The binder covers a mixed surface on a calcineurin-like phosphoesterase domain-containing protein from Chitinophaga. Part of that surface is helical and rich in nonpolar side chains, and part is a stretch of loops carrying histidines and aromatic rings. The binder, an 82-residue miniprotein, lays its first and third helices across it and extends its tail into the loops. Every structure and outcome described here is computed, and none has been measured.

Target sequence: MILIGDIHGGYPEILYQLKRRDITKANIIQVGDWGLGFNSKARDISILKQIDKFLIQSQNFLYILRGNHDNKWFWDNRESIQLECIKLVQDYEVLTIENRKVLFIGGGISIDRKSRTIGKDYWEDEKVIFDTATIQSIPTQQIDLVISHIAPQEAWPYIIPPIVTHYASNDAQLMQELHQERAIMSQIYAAVNQAGCKEWYYGHYHESNTIIVEGMKFRCLAAMEIIES

Starting binder sequence: RRRTPRERKRADQEDLAFLAELYERFVAPTEEYERLLRALARGYEAVRDSDDEAARRAVIRLFEEAVRAYREEMRRRHGGGW

The predicted pose of the binder on its target:
Amino acid sequence: MILIGDIHGGYPEILYQLKRRDITKANIIQVGDWGLGFNSKARDISILKQIDKFLIQSQNFLYILRGNHDNKWFWDNRESIQLECIKLVQDYEVLTIENRKVLFIGGGISIDRKSRTIGKDYWEDEKVIFDTATIQSIPTQQIDLVISHIAPQEAWPYIIPPIVTHYASNDAQLMQELHQERAIMSQIYAAVNQAGCKEWYYGHYHESNTIIVEGMKFRCLAAMEIIES
Amino acid sequence: RRRTPRERKRADQEDLAFLAELYERFVAPTEEYERLLRALARGYEAVRDSDDEAARRAVIRLFEEAVRAYREEMRRRHGGGW
Repeated sequence: MILIGDIHGGYPEILYQLKRRDITKANIIQVGDWGLGFNSKARDISILKQIDKFLIQSQNFLYILRGNHDNKWFWDNRESIQLECIKLVQDYEVLTIENRKVLFIGGGISIDRKSRTIGKDYWEDEKVIFDTATIQSIPTQQIDLVISHIAPQEAWPYIIPPIVTHYASNDAQLMQELHQERAIMSQIYAAVNQAGCKEWYYGHYHESNTIIVEGMKFRCLAAMEIIES
Repeated sequence: RRRTPRERKRADQEDLAFLAELYERFVAPTEEYERLLRALARGYEAVRDSDDEAARRAVIRLFEEAVRAYREEMRRRHGGGW
């Protein structure tokens, strides 16, 4: 299966890179921050349908995870968007892809939220959804792989980088909320570790990074990064 | 296995056609494209059947720059941060 990092609306560029790498007949998983909400709803739906046509021609299928810079409205209204080779994957959805059980966890906090405009480039429902009942049910399942936008506390980044400190200087609650959100992700980590999960892919942090924690491989994808899993 | 000049020309023709379609579908509808659109269209017509490999590669590079500029503009408008 093919994994793609954050693309932030880079649609022609990512399609060109898939073509250059001769990626056909593949399952493709994008780890959030696709760019849904960058334009009007009608324009973004039209763009999705154009991308769908390219994917049909290449016989690829695309799974899109919700990132923090994506308007959740598209996931909530996905049934009204007729697509053949694109799936907007719901939070906590478990899919069998290439004989692997894949758990999807969308969302995250935008570190620059104070400089954004609600309804234009920021949506208050961007955060990871905390679903305690679903998390508690995970250890009774088999989960082979997690796809998320943000990382749990156990994974890189461990050090608060200057970019977060910069935005925190004008957002008094940011550091505490980021910590609490990653703590929710750590509950999911504990649950999937019990469910036999050995691989976890994520984006958001815009750096390529690999670390192994308690037998779990965590792989962060950089922006526009394409890898095979 | 090294490609022949004929194989490289065919690969360039495929890349040009694909890039032109990407440009038309995504880049061309934006307001800031008109001068670039005209230059790319003239470049495409000049080289699509040309045996001049350097000329084909130069026009491919212009299309690639237009495609990359699209993402840079989206990142500028909507933030490329976390």

Each round changes the binder and compares it with the reference, the best design so far.

The first round changes phenylalanine 26 to tyrosine, valine 67 to proline and methionine 74 to phenylalanine. Phe26 nestles among the target's Tyr11, Pro12, Leu15, Ile47, Gln50 and Ile51, Val67 touches its Pro12 and Glu13, and Met74 its Gly9. The calculation strongly disfavors the result. Tyr26 keeps only target Tyr11 and Pro12, Pro67 only Glu13, and Phe74 moves to Phe38. A hydroxyl may fit poorly in the greasy patch, and proline may distort the third helix.

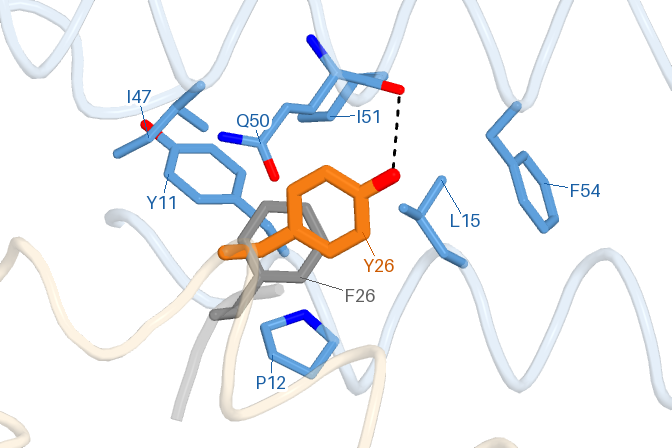
Phenylalanine 26 to tyrosine near target Tyr11, Pro12, Leu15 and Ile47, with the old side chain gray, the new one orange and target residues blue. Here and below, any dashes link polar atoms that lie close in one sampled model; the text follows the consensus of the predictions, so the two can differ.

Next come aspartate 15 to arginine, arginine 25 to histidine and histidine 78 to glutamine. On the target, Asp15 forms a salt bridge with Arg20, Arg25 hydrogen-bonds to Gln50 and rests on Phe54, and His78 engages Phe38 and Arg116. This variant ranks far lower. The binder shifts: Arg15 only grazes target Tyr16, His25 meets Leu15 and Phe54, and Gln78 trades Phe38 for His8. Binder Phe18 and Glu21 both leave target Phe54, so a less well seated first helix is a plausible cause.

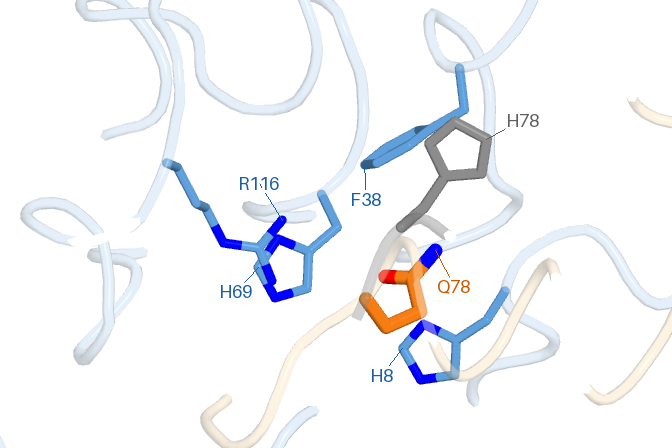
Histidine 78 to glutamine, with target His8, Phe38, His69 and Arg116.

Round three tries leucine 19 to lysine, glutamate 64 to arginine and tyrosine 70 to threonine. Leu19 and Glu64 both lie against target Tyr16, Glu64 with a hydrogen bond, while Tyr70 covers target Pro12. The design ranks much worse, and the prediction cannot place it reliably. Added positive charge near target Lys19 and Arg20 could be responsible, as could removing the ring from Pro12.

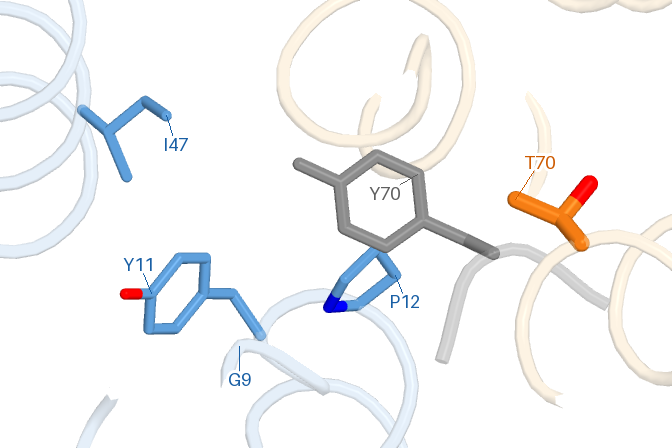
Tyrosine 70 to threonine, with target Gly9, Tyr11, Pro12 and Ile47.

Round four makes a single change, leucine 19 to glutamine, at a side chain that leans on target Tyr16. It is predicted to diminish binding sharply. Yet Gln19 keeps that contact and adds a hydrogen bond, and binder Asp15 also bonds to the tyrosine. The contacts do not explain the drop, a reminder that extra hydrogen bonds guarantee nothing.

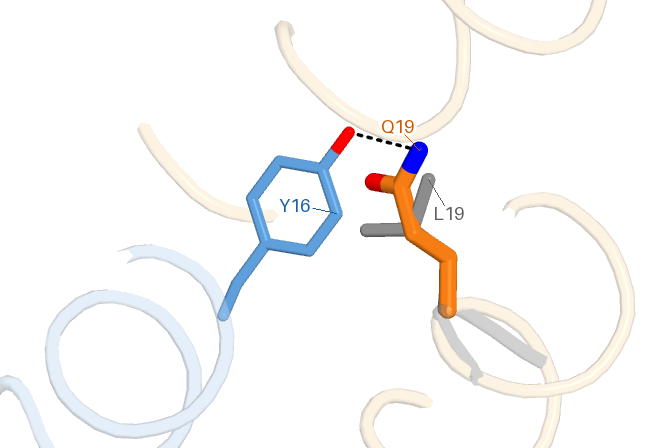
Leucine 19 to glutamine beside target Tyr16.

The following round combines aspartate 15 to histidine, arginine 25 to proline and arginine 75 to alanine. Asp15 pairs with target Arg20, Arg25 contacts Gln50 and Phe54, and Arg75 only brushes His8. The ranking is essentially unchanged, so the reference stays. His15 hardly reaches the target and Ala75 has no lasting partner, while Pro25 touches target Gln50 and bonds through its backbone to Arg43. The salt bridge to Arg20 appears dispensable, though new contacts elsewhere may mask its loss.

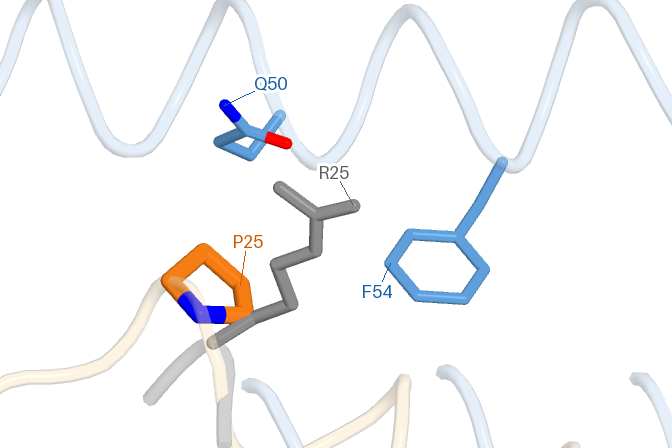
Arginine 25 to proline, with target Gln50 and Phe54.

Round six changes aspartate 15 to tyrosine, phenylalanine 18 to methionine and arginine 71 to glutamate. Asp15 again starts paired with target Arg20. Phe18 spans the target's Leu15, Tyr16, Lys19 and Phe54, and Arg71 lies along its Gly10 and Met224, forming a salt bridge with Glu13. The variant is heavily disfavored, with no dependable binding arrangement. Glu71 would face a like charge in target Glu13, and methionine lacks the flat face of Phe18; either could contribute.

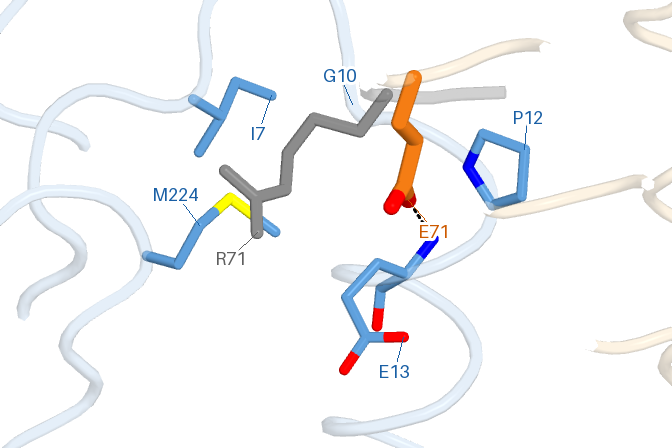
Arginine 71 to glutamate, with target Ile7, Gly10, Glu13 and Met224.

Round seven brings aspartate 15 to leucine, leucine 22 to phenylalanine and phenylalanine 26 to histidine. Asp15 is the partner of target Arg20, Leu22 fits among Pro12, Leu15, Tyr16 and Phe54, and Phe26 fills the neighboring patch around Ile47 and Ile51. The combination ranks far below the reference. Leu15 of the binder finds target Tyr16, but Phe22 touches only Tyr11 and Pro12, and His26 only Ile47 and Gln50. Both lose target Leu15, suggesting that this nonpolar surface is sensitive to shape as well as polarity.

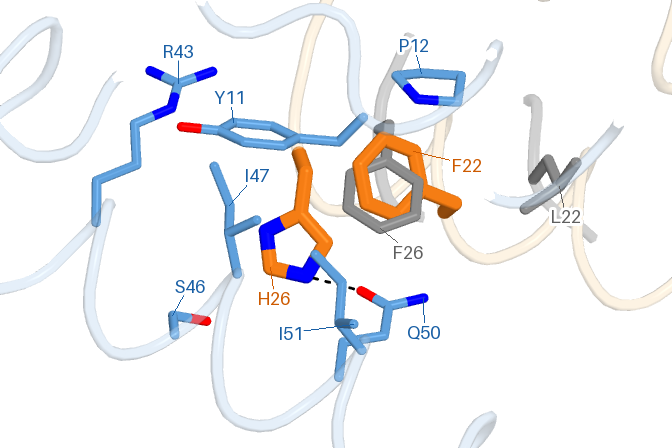
Phenylalanine 26 to histidine and leucine 22 to phenylalanine, with target Tyr11, Pro12, Ile47, Gln50 and Ile51.

The next set is leucine 19 to lysine, leucine 22 to tyrosine and tyrosine 70 to phenylalanine. Leu19 touches target Tyr16, Leu22 sits between Pro12, Leu15, Tyr16 and Phe54, and Tyr70 rests on Pro12. A steep loss of binding is predicted, and the binder's placement is uncertain. A ring may again be too bulky at position 22, although Lys19 also appeared in an earlier variant that fared badly.

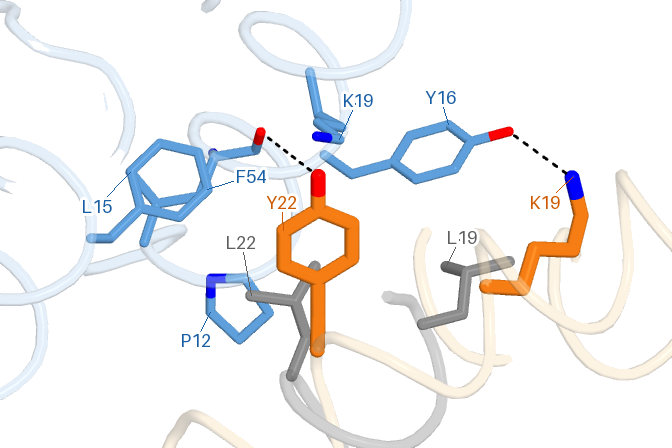
Leucine 22 to tyrosine and leucine 19 to lysine, with target Pro12, Leu15, Tyr16 and Phe54.

Round nine changes glutamate 21 to glycine, glutamate 64 to asparagine and arginine 71 to glycine. Their respective target partners include Phe54, Tyr16 and Glu13. The design ranks about level with the reference, which is retained. The glycines make only marginal contact, and Asn64 stays on target Tyr16 without the hydrogen bond. Binder Arg75 takes over the salt bridge to target Glu13, which may cushion the loss of Arg71.

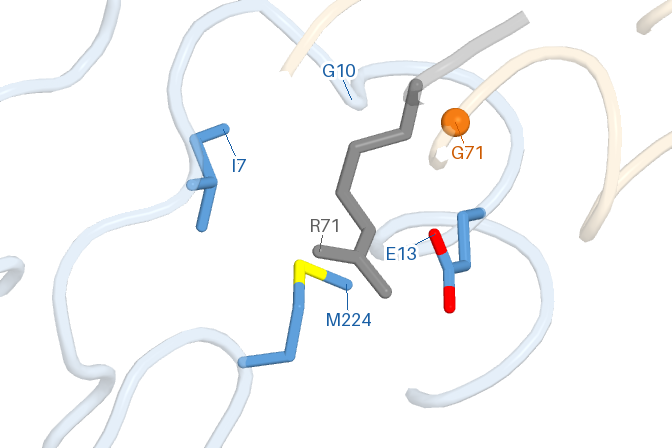
Arginine 71 to glycine, with target Ile7, Gly10, Glu13 and Met224.

Round ten tries aspartate 15 to valine, leucine 19 to glutamine and valine 67 to serine. Their starting contacts on the target are, in turn, Arg20, Tyr16, and Pro12 with Glu13. The calculation favors this design, and all three changes enter the reference. Val15 and Gln19 both lie against target Tyr16, and Ser67 keeps Glu13. Farther away, binder Met74 reaches target Phe38 and the backbone of binder Phe26 bonds to target Arg43. Since Gln19 alone was disfavored, its effect seems to depend on its company, perhaps a nonpolar Val15 sharing the tyrosine.

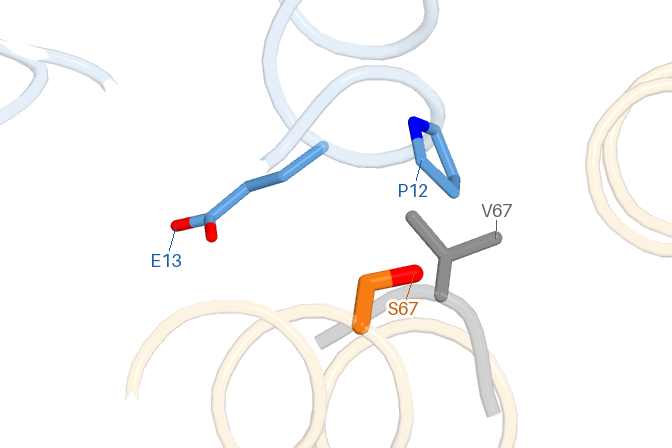
Valine 67 to serine, with target Pro12 and Glu13.

On this new reference come phenylalanine 18 to methionine, arginine 75 to glutamine and tryptophan 82 to methionine. Phe18 covers target Leu15, Tyr16, Lys19 and Phe54, and Arg75 touches His8. Trp82 lies among target Ile111, Pro161, Ile163, Val164, His204 and Tyr205. The variant ranks lower. Gln75 holds on to target His8, but Met18 retains only Lys19, and Met82 loses Pro161, Ile163 and Val164. Slim, flexible chains probably cannot cover what the rings did.

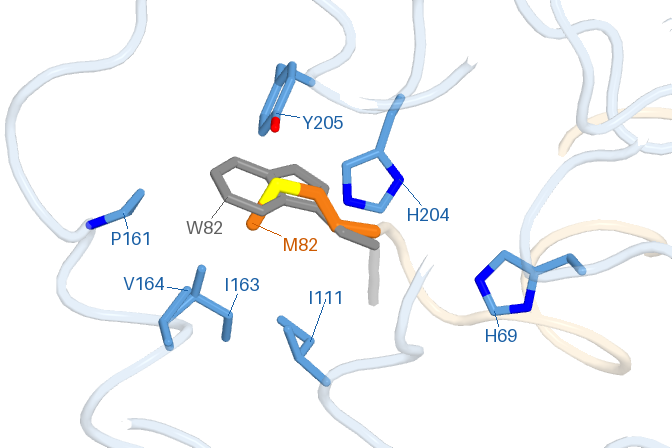
Tryptophan 82 to methionine, with target Ile111, Pro161, Val164, His204 and Tyr205.

Round twelve changes only alanine 28 to glutamate, in a binder loop that just skims target Arg43. The change is predicted to boost binding and is carried forward. Glu28 lies along that arginine and forms a salt bridge with it. With nothing else altered, the gain belongs to this change, most likely because a longer, negative side chain can reach the positive charge.

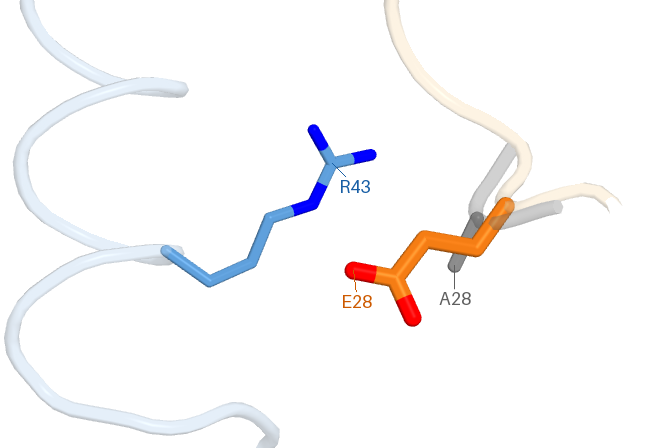
Alanine 28 to glutamate beside target Arg43.

Next are glutamate 21 to arginine, arginine 25 to aspartate and serine 67 to lysine. Glu21 and Arg25 rest on target Phe54, the backbone of Arg25 bonds to Arg43, and Ser67 touches Glu13. The design ranks far worse and yields no trustworthy complex. Reversing both charges may upset the first helix, but without contacts to inspect, the cause stays open.

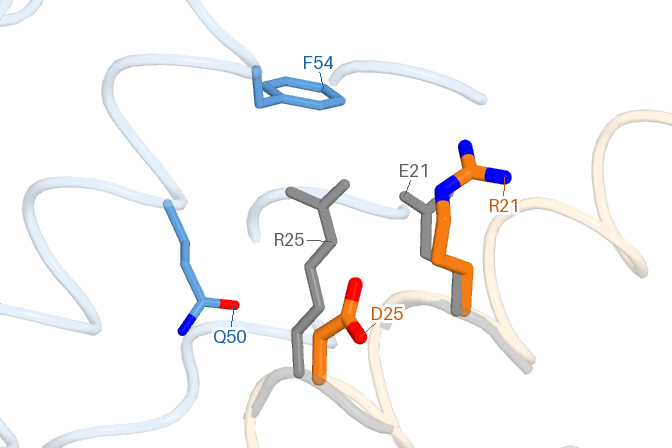
Arginine 25 to aspartate and glutamate 21 to arginine, with target Gln50 and Phe54.

Round fourteen changes phenylalanine 18 to glutamine, glutamate 21 to aspartate and methionine 74 to leucine. Phe18 contacts target Tyr16, Lys19 and Phe54, Glu21 also meets Phe54, and Met74 lies on Phe38. This set is strongly disfavored. Leu74 keeps target Phe38 and adds Gly9, but Gln18 holds only Lys19, and Asp21 has no persistent contact. Binder Arg25 also leaves target Phe54, so uncovering that ring is a likely cost.

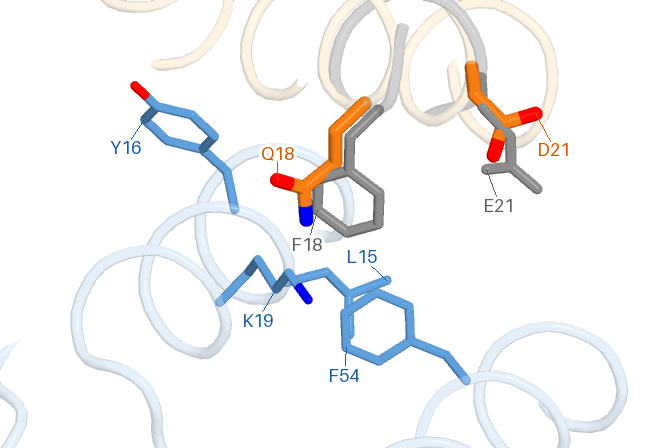
Phenylalanine 18 to glutamine and glutamate 21 to aspartate, with target Tyr16, Lys19 and Phe54.

Round fifteen makes the changes arginine 6 to glutamate, alanine 20 to leucine and serine 67 to phenylalanine. Arg6 and Ala20 have no regular contact with the target, and Ser67 touches only its Glu13. The design ranks higher and becomes the reference, with all three changes. Glu6 and Leu20 remain off the interface, while Phe67 spreads over target Pro12, Glu13 and Tyr16. That broader coverage is the likeliest reason, though the other two could act through the binder's charge or folding.

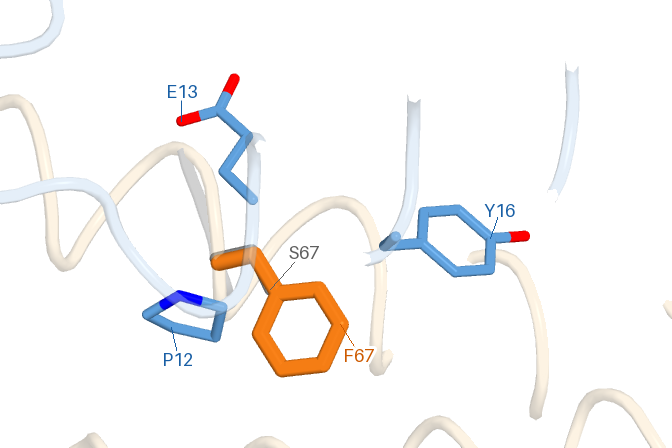
Serine 67 to phenylalanine, with target Pro12, Glu13 and Tyr16.

Round sixteen tries glutamate 21 to asparagine, arginine 71 to lysine and arginine 75 to glutamine. Glu21 touches target Phe54, Arg71 pairs with Glu13 while contacting Ile7, Gly10 and Met224, and Arg75 touches His8 and hydrogen-bonds to His206. The calculation sees little difference, and the reference stands. Asn21 scarcely reaches target Phe54, Lys71 touches Glu13 and Met224 without a salt bridge, and Gln75 bonds to His8. These polar positions seem fairly forgiving.

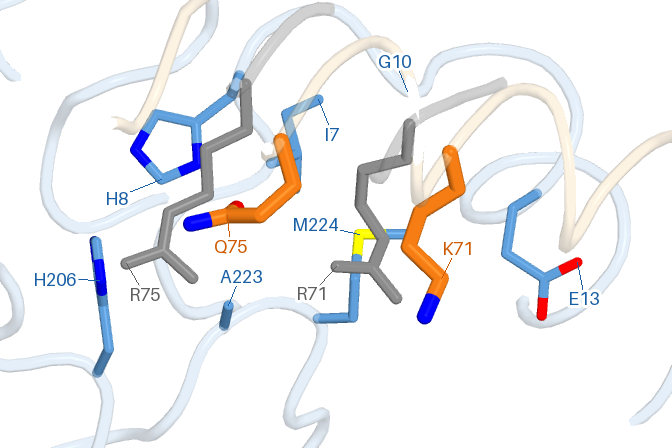
Arginine 71 to lysine and arginine 75 to glutamine, with target His8, Glu13, His206 and Met224.

The best design is therefore the one from round fifteen, carrying Glu6, Val15, Gln19, Leu20, Glu28 and Phe67. It ranks far higher than the start, and its interface is predicted with confidence.

Final binder sequence: RRRTPEERKRADQEVLAFQLELYERFVEPTEEYERLLRALARGYEAVRDSDDEAARRAVIRLFEEAFRAYREEMRRRHGGGW

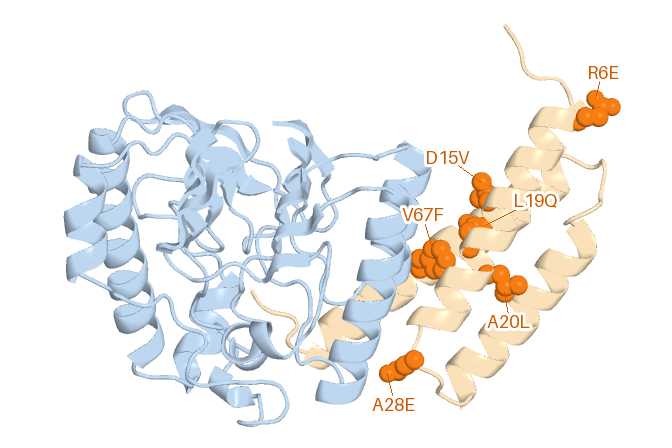
The final complex, with the target pale blue, the binder pale orange and side chains that differ from the start as orange spheres.

The predictions favor a binder that covers the target's Pro12, Leu15, Tyr16 and Phe54 with well-fitted nonpolar side chains: phenylalanine at binder positions 18, 26 and 67, leucine at 22 and tyrosine at 70. They also favor tryptophan at 82 to fill the site around target Ile111, Pro161, Val164 and Tyr205. Binder Val15 and Gln19 suit target Tyr16 in the combination tested, though Gln19 alone does not. A glutamate at 28 facing target Arg43 is favored on its own, even if its salt bridge is not among the final model's contacts. Binder positions 21, 25, 64, 71 and 75 tolerate some substitutions, but variants that reverse the charge at 21, 25, 64 or 71 all rank far lower. The calculations also argue against losing the ring at 18 or 82, adding one at 22, making 26 more polar, or placing proline at 67 or lysine at 19, with the caution that each was tested alongside other changes.